# Tuning a minibinder for a cupin protein

An isoleucine on one of the target's helices sits in a nest of nonpolar binder side chains. The target is a cupin domain-containing protein from Bacteroidota, and the binder is a helical miniprotein of 85 residues. All structures and binding effects here are computed, not measured.

Target sequence: MKDIDQYINSGILELYVLGMTTDEEAKEISMLSTSNVKIKNEIDTIAAVLKVDAENKIPELSITIKPFIMATIDYIERLTNGEVSTFPPLLNKQSEPIDFVQWLNSPNIILPIDADPIYAKIIGFTPEVTTFVTWLKDGAPFEIHDNEFESFLIIEGSCDIKIGETVHSLVAGNYLTIPLYLGHSVKTTSSIPCKIIVQRVAA

Starting binder: NSELLEFILSLLFNQLGFLEILEVMKEAFKSYLRGGDSDQFLEFVDIMKRIVDRMAGEFSDEQLKVARRVLRGLENAAKKRKRQQ

Predicted starting complex, target first:
């Protein structure tokens, strides 16, 4: 064991509390915490910091924030590995799935077998416009947007989109835009995931 | 391009609270462990360090310490993994 203070300052205990260590590291830290009060106290301190923040509200962003995080990390990794930035056309009433085949046929734009029920791949990202290919196995929970227009073009499968009190039943080729300040939710109605081009445009 | 990556990550982080930023770090590490390049991941860690430092006023001292130590732990894990390969 190196100096205890160096061990504590290394960040390994933070990784342990977050479940980010190897099994061997976790076992070692668990054992050390039973015999070393300084390590035990530091683990408890870290856990307390995380617990206090968990009791506060998460920022009022979309409850689909995890798929957005995952899509952003994926996109960053793709750019790092040499993918060139692209700028898909803005969606409108005349948009058709064929307008997006450049991206839809890309080997990187696939639904993994073990994907989460809401899964997305970014195909364009600017300060003003984010464009996703999204797969909804079951649907998407209720959201309200106050600073982004959100538009949908169904590529495959089918869904119902509820906007306020109105339900829109959509199939491949259908387009819909979501007004600001109206809540919406999505229910997949096909046996296969509903595949959708989703575009968010800053208001 | 490092500037583009930093821009995208800054936009993401500015929409996130403390626990969500830690989740970004955790998911990036999971992706790295599935076969990512260590030098690219270390660059990603350096970018995240810079963004956290710019956002320091948005965190308590205790939160900032945790975030910085997570990033130090990730850096150490990636360096260790690189040496073992």
């Amino acid at each position: 064991m190196k100096d205890i203070d160096q061990y504590i300052n290394s960040g390994i205990l933070e990784l342990y509390v977050l479940g980010m260590t190897t099994d061997e590291e976790a076992k070692e830290i668990s054992m050390l915490s039973t015999s070393n009060v300084k390590i035990k106290n530091e683990i408890d301190t870290i856990a307390a910091v995380l617990k206090v923040d968990a009791e506060n509200k998460i920022p009022e962003l979309s409850i689909t924030i995890k798929p957005f995080i995952m899509a952003t990390i994926d996109y960053i990794e793709r750019l790092t590995n040499g993918e060139v930035s692209t700028f898909p056309p803005l969606l409108n009433k005349q948009s058709e799935p064929i307008d997006f085949v450049q991206w839809l046929n890309s080997p990187n734009i696939i639904l993994p077998i073990d994907a989460d029920p809401i899964y997305a791949k970014i195909i364009g990202f600017t300060p003003e416009v984010t464009t996703f290919v999204t797969w909804l196995k079951d649907g998407a929970p209720f959201e309200i947007h106050d600073n982004e227009f959100e538009s949908f073009l169904i590529i495959e499968g089918s869904c119902d989109i509820k906007i306020g009190e109105t339900v829109h039943s959509l199939v491949a080729g259908n387009y819909l835009t979501i007004p600001l300040y109206l809540g919406h939710s999505v229910k997949t109605t096909s046996s296969i995931p509903c595949k959708i081009i989703v575009q968010r445009v800053a208001a | 391009n490092s500037e583009l990556l930093e821009f995208i990550l800054s936009l993401l982080f500015n929409q996130l609270g403390f626990l969500e930023i830690l989740e970004v770090m955790k998911e990036a590490f999971k992706s790295y462990l599935r076969g990512g390049d260590s030098d690219q991941f270390l660059e990603f860690v350096d970018i995240m360090k810079r963004i956290v430092d710019r956002m320091a006023g948005e965190f308590s001292d205790e939160q900032l310490k945790v975030a910085r130590r997570v990033l130090r732990g990730l850096e150490n894990a990636a360096k260790k993994r690189k040496r073992q390969q």

Each design makes one binder mutation and is compared with the baseline, the best design so far.

## R to K at position 72

Would this design outcompete the baseline for the target?

Result: Plausibly not; they are predicted to be evenly matched.

On binder helix 4, arginine touches target S10 and hydrogen-bonds to the backbone of target N9. Lysine keeps only the S10 contact, suggesting the bond is dispensable. R72 stays.

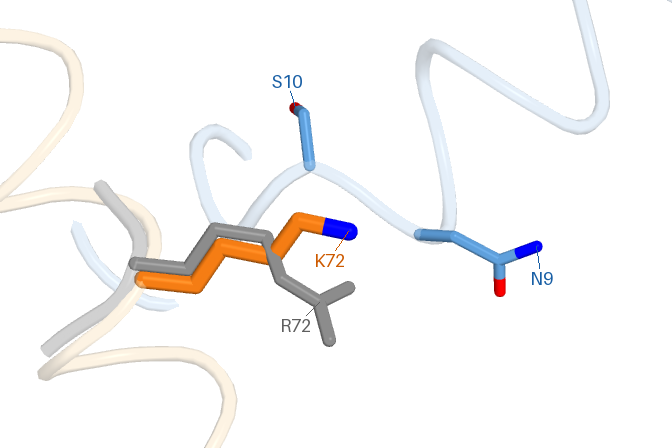
R to K at position 72, with the old side chain gray, the new one orange, and target N9 and S10 blue. Each close-up shows one of several predicted models, with close polar atoms joined by dashes; the text counts only contacts that most of the models share.

## Q to S at position 40

Is this design going to bind worse?

Result: No, about equally in the prediction.

Glutamine on binder helix 3 rests against target T80, while the smaller serine meets both E77 and T80. Contacts elsewhere come and go, perhaps cancelling out. The baseline stands.

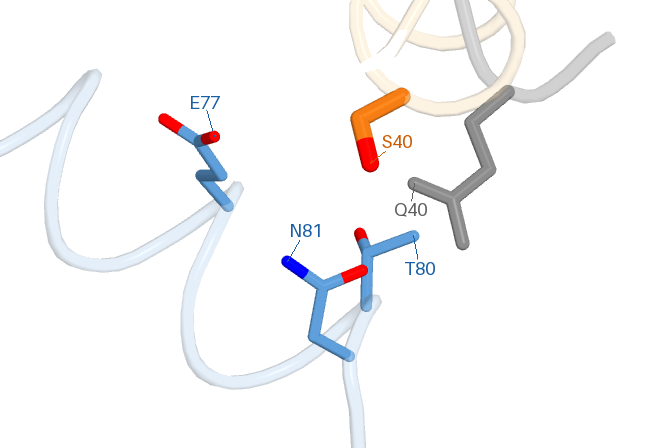
Q to S at position 40, with target E77, T80 and N81.

## L to K at position 4

What is this mutation likely to do to binding?

Result: Likely nothing, as modelled.

Leucine on binder helix 1 only grazes target L79 and S85, and lysine finds no lasting partner. Such a peripheral position probably has room for a charge. L4 stays.

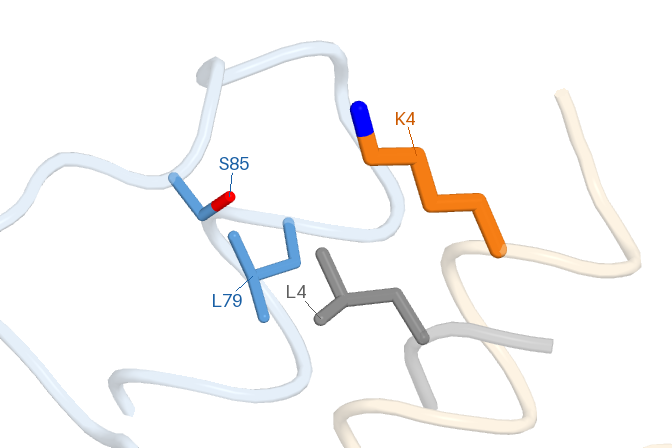
L to K at position 4, with target L79 and S85.

## R to N at position 69

Would asparagine here beat the baseline?

Result: Plausibly not; predicted binding is similar.

From binder helix 4, arginine touches target I8, hydrogen-bonds to N9 and forms salt bridges with E14 and E42. Asparagine reaches only E14, with a hydrogen bond. A new salt bridge between binder K65 and target E42 may compensate. R69 stays.

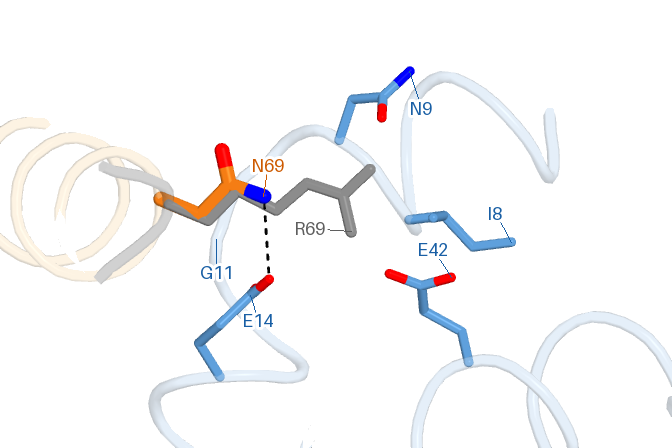
R to N at position 69, with target I8, N9, G11, E14 and E42.

## K to R at position 80

Will arginine here weaken binding?

Result: No, it is expected to bind about equally.

Lysine on binder helix 4 scarcely reaches target E25, whereas arginine forms a salt bridge with it. Competition from water may make that pairing worth little. K80 stays.

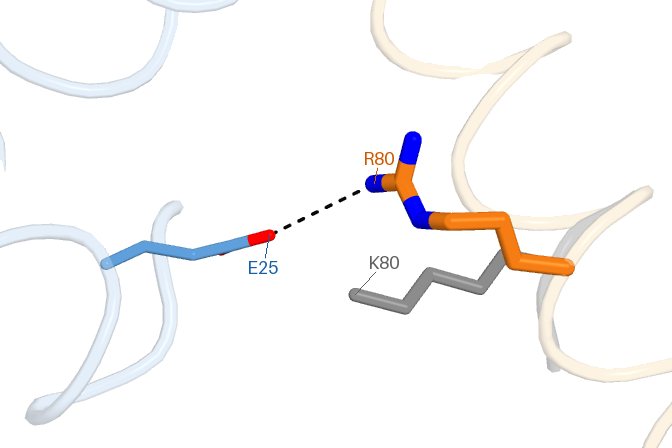
K to R at position 80, with target E25.

## N to E at position 76

How is glutamate here likely to affect binding?

Result: Little change is predicted.

Asparagine on binder helix 4 hydrogen-bonds to the backbone of target S10. Glutamate has no stable contact, although binder V66 and R69 gain contacts that may offset the loss. The baseline is unchanged.

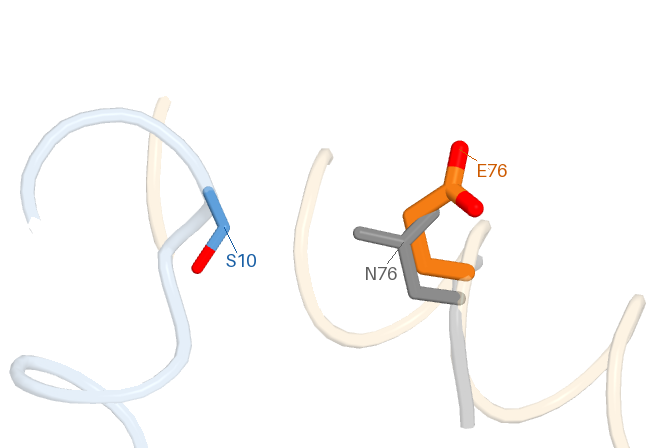
N to E at position 76, with target S10.

## N to Y at position 76

Would tyrosine here outcompete the baseline?

Result: Plausibly not; the two look level in the prediction.

Tyrosine also gives up the bond to target S10 without finding a steady partner. Two very different replacements are tolerated, so this bond probably contributes little. N76 stays.

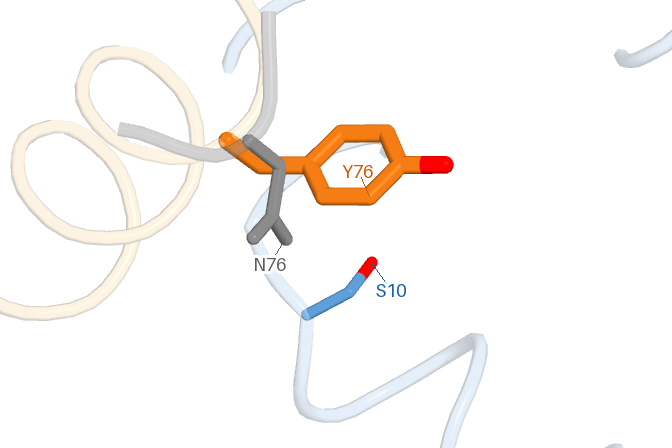
N to Y at position 76, with target S10.

## R to T at position 72

Is threonine here going to bind worse?

Result: No, computed binding is about equal.

Like lysine, threonine stays against target S10 and loses the backbone bond to N9. It also removes the positive charge, so neither length nor charge appears essential here. R72 remains.

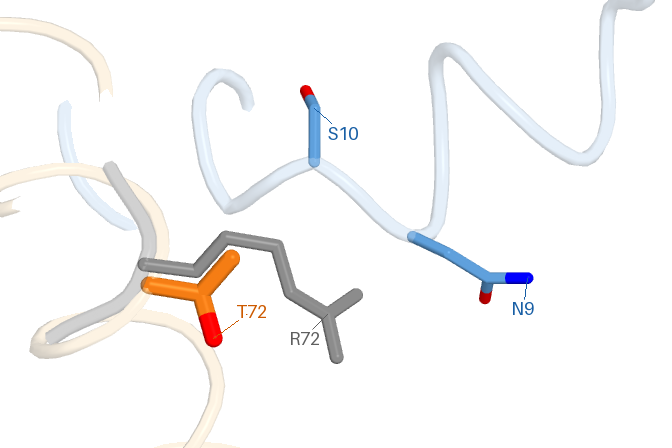
R to T at position 72, with target N9 and S10.

## F to A at position 7

What is removing this ring likely to do to binding?

Result: Likely enhance it, according to the prediction.

Phenylalanine on binder helix 1 lies against target P127, while alanine merely brushes F125. The contacts do not explain the gain, though alanine's preference for helices might help. A7 joins the baseline.

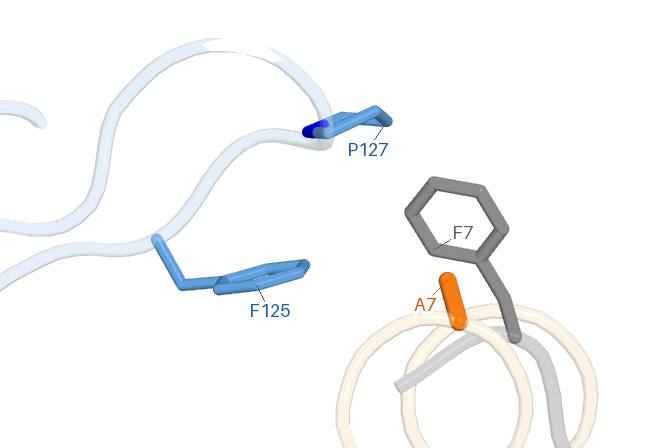
F to A at position 7, with target F125 and P127.

## L to I at position 5

Would this design outcompete the new baseline?

Result: Yes, it is predicted to.

Leucine on binder helix 1 touches target I76 and L79, and isoleucine keeps only I76. Branching nearer the backbone may suit that nonpolar surface, but the contacts alone give no clear reason. I5 is carried forward with A7.

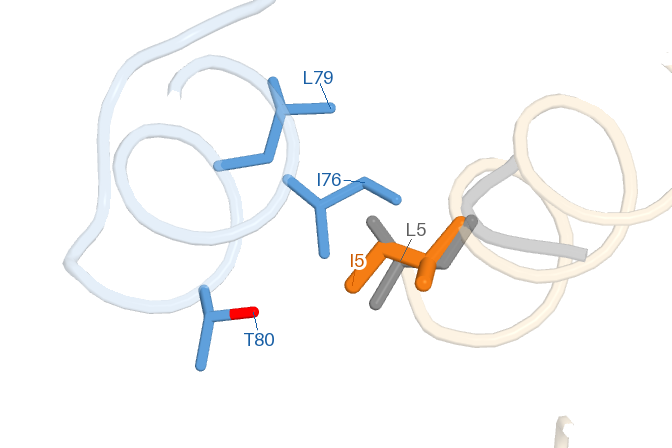
L to I at position 5, with target I76, L79 and T80.

## L to F at position 16

Is phenylalanine here going to bind worse?

Result: Yes, weaker binding is predicted.

In the loop after binder helix 1, leucine contacts target I69. Phenylalanine reaches I65 too, but amid other gains and losses, binder I8 and F44 lose touch with target I76. The larger ring may shift how the binder sits. L16 stays.

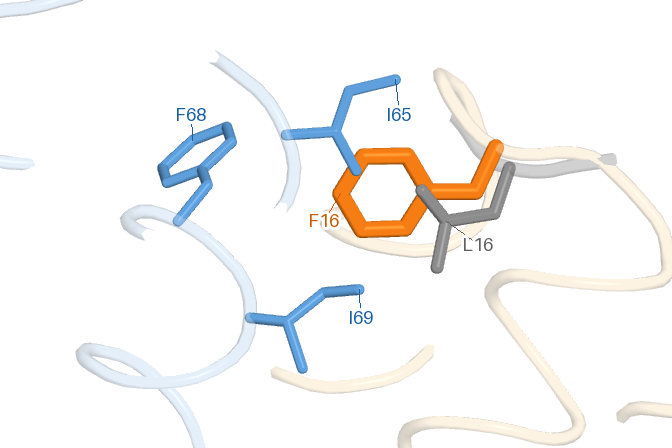
L to F at position 16, with target I65, F68 and I69.

## V to N at position 70

What is this polar replacement likely to do?

Result: Likely nothing to modelled binding.

Valine on binder helix 4 sits against target E14 and L18. Asparagine only skims these and nearby L15 and M20, so close packing here seems optional. V70 stays.

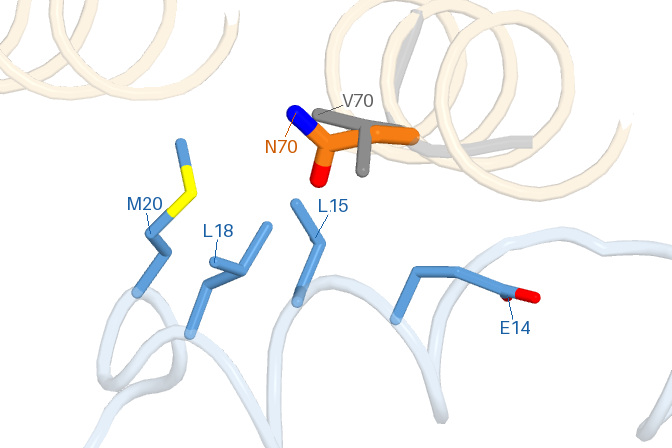
V to N at position 70, with target E14, L15, L18 and M20.

## L to H at position 11

Would histidine here beat the baseline?

Result: Yes, plausibly; stronger binding is predicted.

Leucine on binder helix 1 touches target F125 and P127. Histidine keeps F125, leaves P127 and hydrogen-bonds to target E148. Its polar ring may suit a spot where aromatic and acidic side chains meet. Binder L16 and E20 also gain contact with target I65. H11 joins I5 and A7 in the baseline.

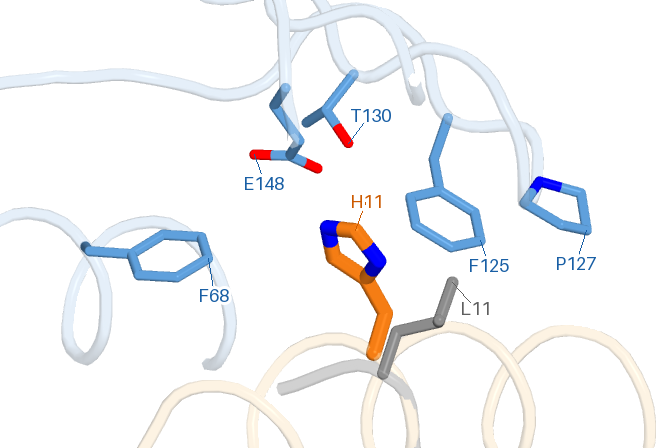
L to H at position 11, with target F68, F125, P127, T130 and E148.

## K to R at position 80, alongside I5, A7 and H11

Will arginine weaken binding in this setting?

Result: No, the prediction is again about equal.

Arginine once more turns lysine's glancing contact with target E25 into a salt bridge, supporting the inference that this pair adds little. K80 stays.

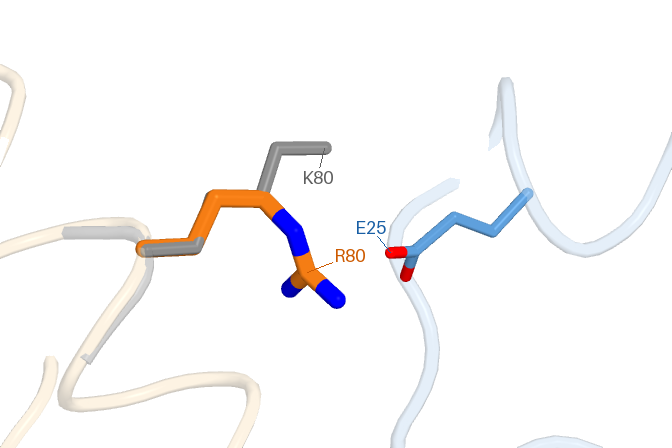
K to R at position 80, beside target E25.

## F to Y at position 44

What is an added hydroxyl likely to do to binding?

Result: No appreciable effect is expected.

On binder helix 3, both rings contact target I76. Tyrosine also touches and hydrogen-bonds to target T80, perhaps only replacing a bond to water. F44 stays.

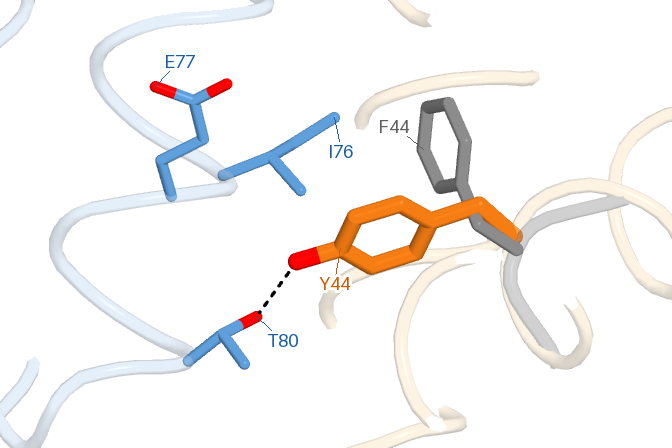
F to Y at position 44, with target I76, E77 and T80.

## K to M at position 26

Would methionine here outcompete the baseline?

Result: Plausibly not; they are modelled as evenly matched.

Lysine on binder helix 2 hydrogen-bonds to the backbone of target L18 and leans on M20. Methionine loses the bond but touches both residues, so nonpolar contact may make up the difference. K26 stays.

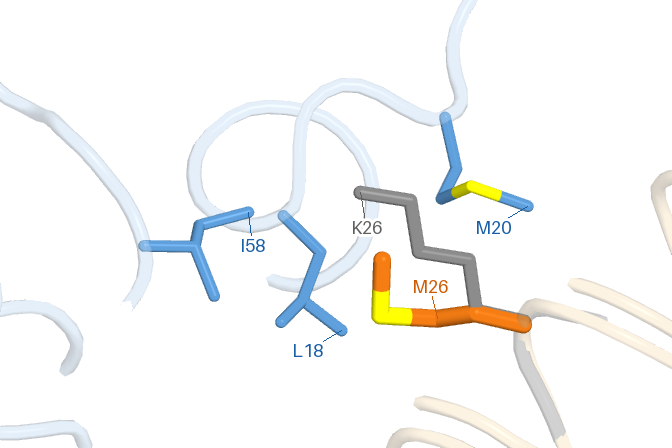
K to M at position 26, with target L18, M20 and I58.

## G to L at position 73

Is leucine here going to bind worse?

Result: Yes, predicted binding is worse.

Glycine on binder helix 4 makes a backbone-to-backbone hydrogen bond with target S10. Leucine loses it and touches target G11. Binder F18, R72 and L74 also lose contact with target V49, S10 and L15, respectively. The added bulk probably prevents a close approach. G73 stays.

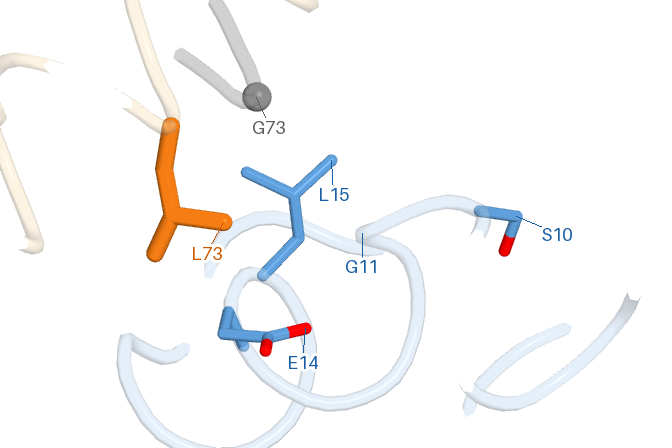
G to L at position 73, with target S10, G11, E14 and L15.

## What this target wants

The best design combines L to I at position 5, F to A at position 7 and L to H at position 11. It is predicted to bind far better than the start, with a confidently modelled interface.

Final binder: NSELIEAILSHLFNQLGFLEILEVMKEAFKSYLRGGDSDQFLEFVDIMKRIVDRMAGEFSDEQLKVARRVLRGLENAAKKRKRQQ

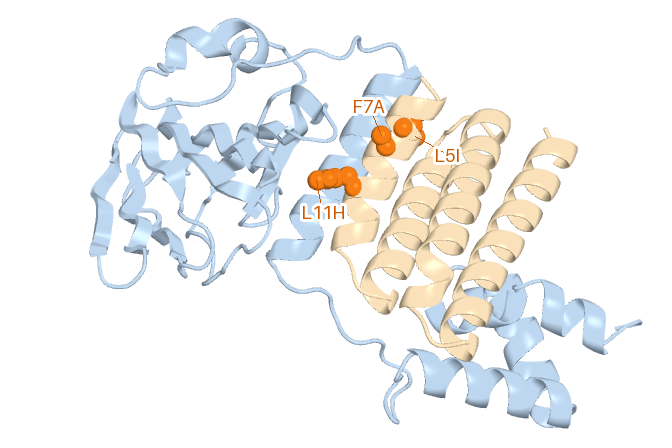
The final complex, with the target pale blue, the binder pale orange and the side chains that differ from the start as orange spheres.

The predictions favor a nonpolar binder face, with I5, I8, L9 and F44 around target I76, and L12 and L16 against target I69. Binder F18, L19 and L74 extend this coverage. Of these positions, only 5, 16 and 44 are varied here, so the other roles rest on modelled contacts.

On binder helix 1, the predictions favor isoleucine at 5, a small side chain at 7 and a polar ring at 11 that reaches both target F125 and E148. They disfavor added bulk in the form of phenylalanine at binder position 16 or leucine at 73, where glycine lets the backbones meet.

Binder positions 4, 26, 40, 69, 70, 72 and 76 tolerate the replacements tried, and extra polar bonds from 44 or 80 bring no predicted gain. Overall, the predictions favor refining the fit of helix 1 while keeping the loop's leucine and helix 4's close approach to target S10.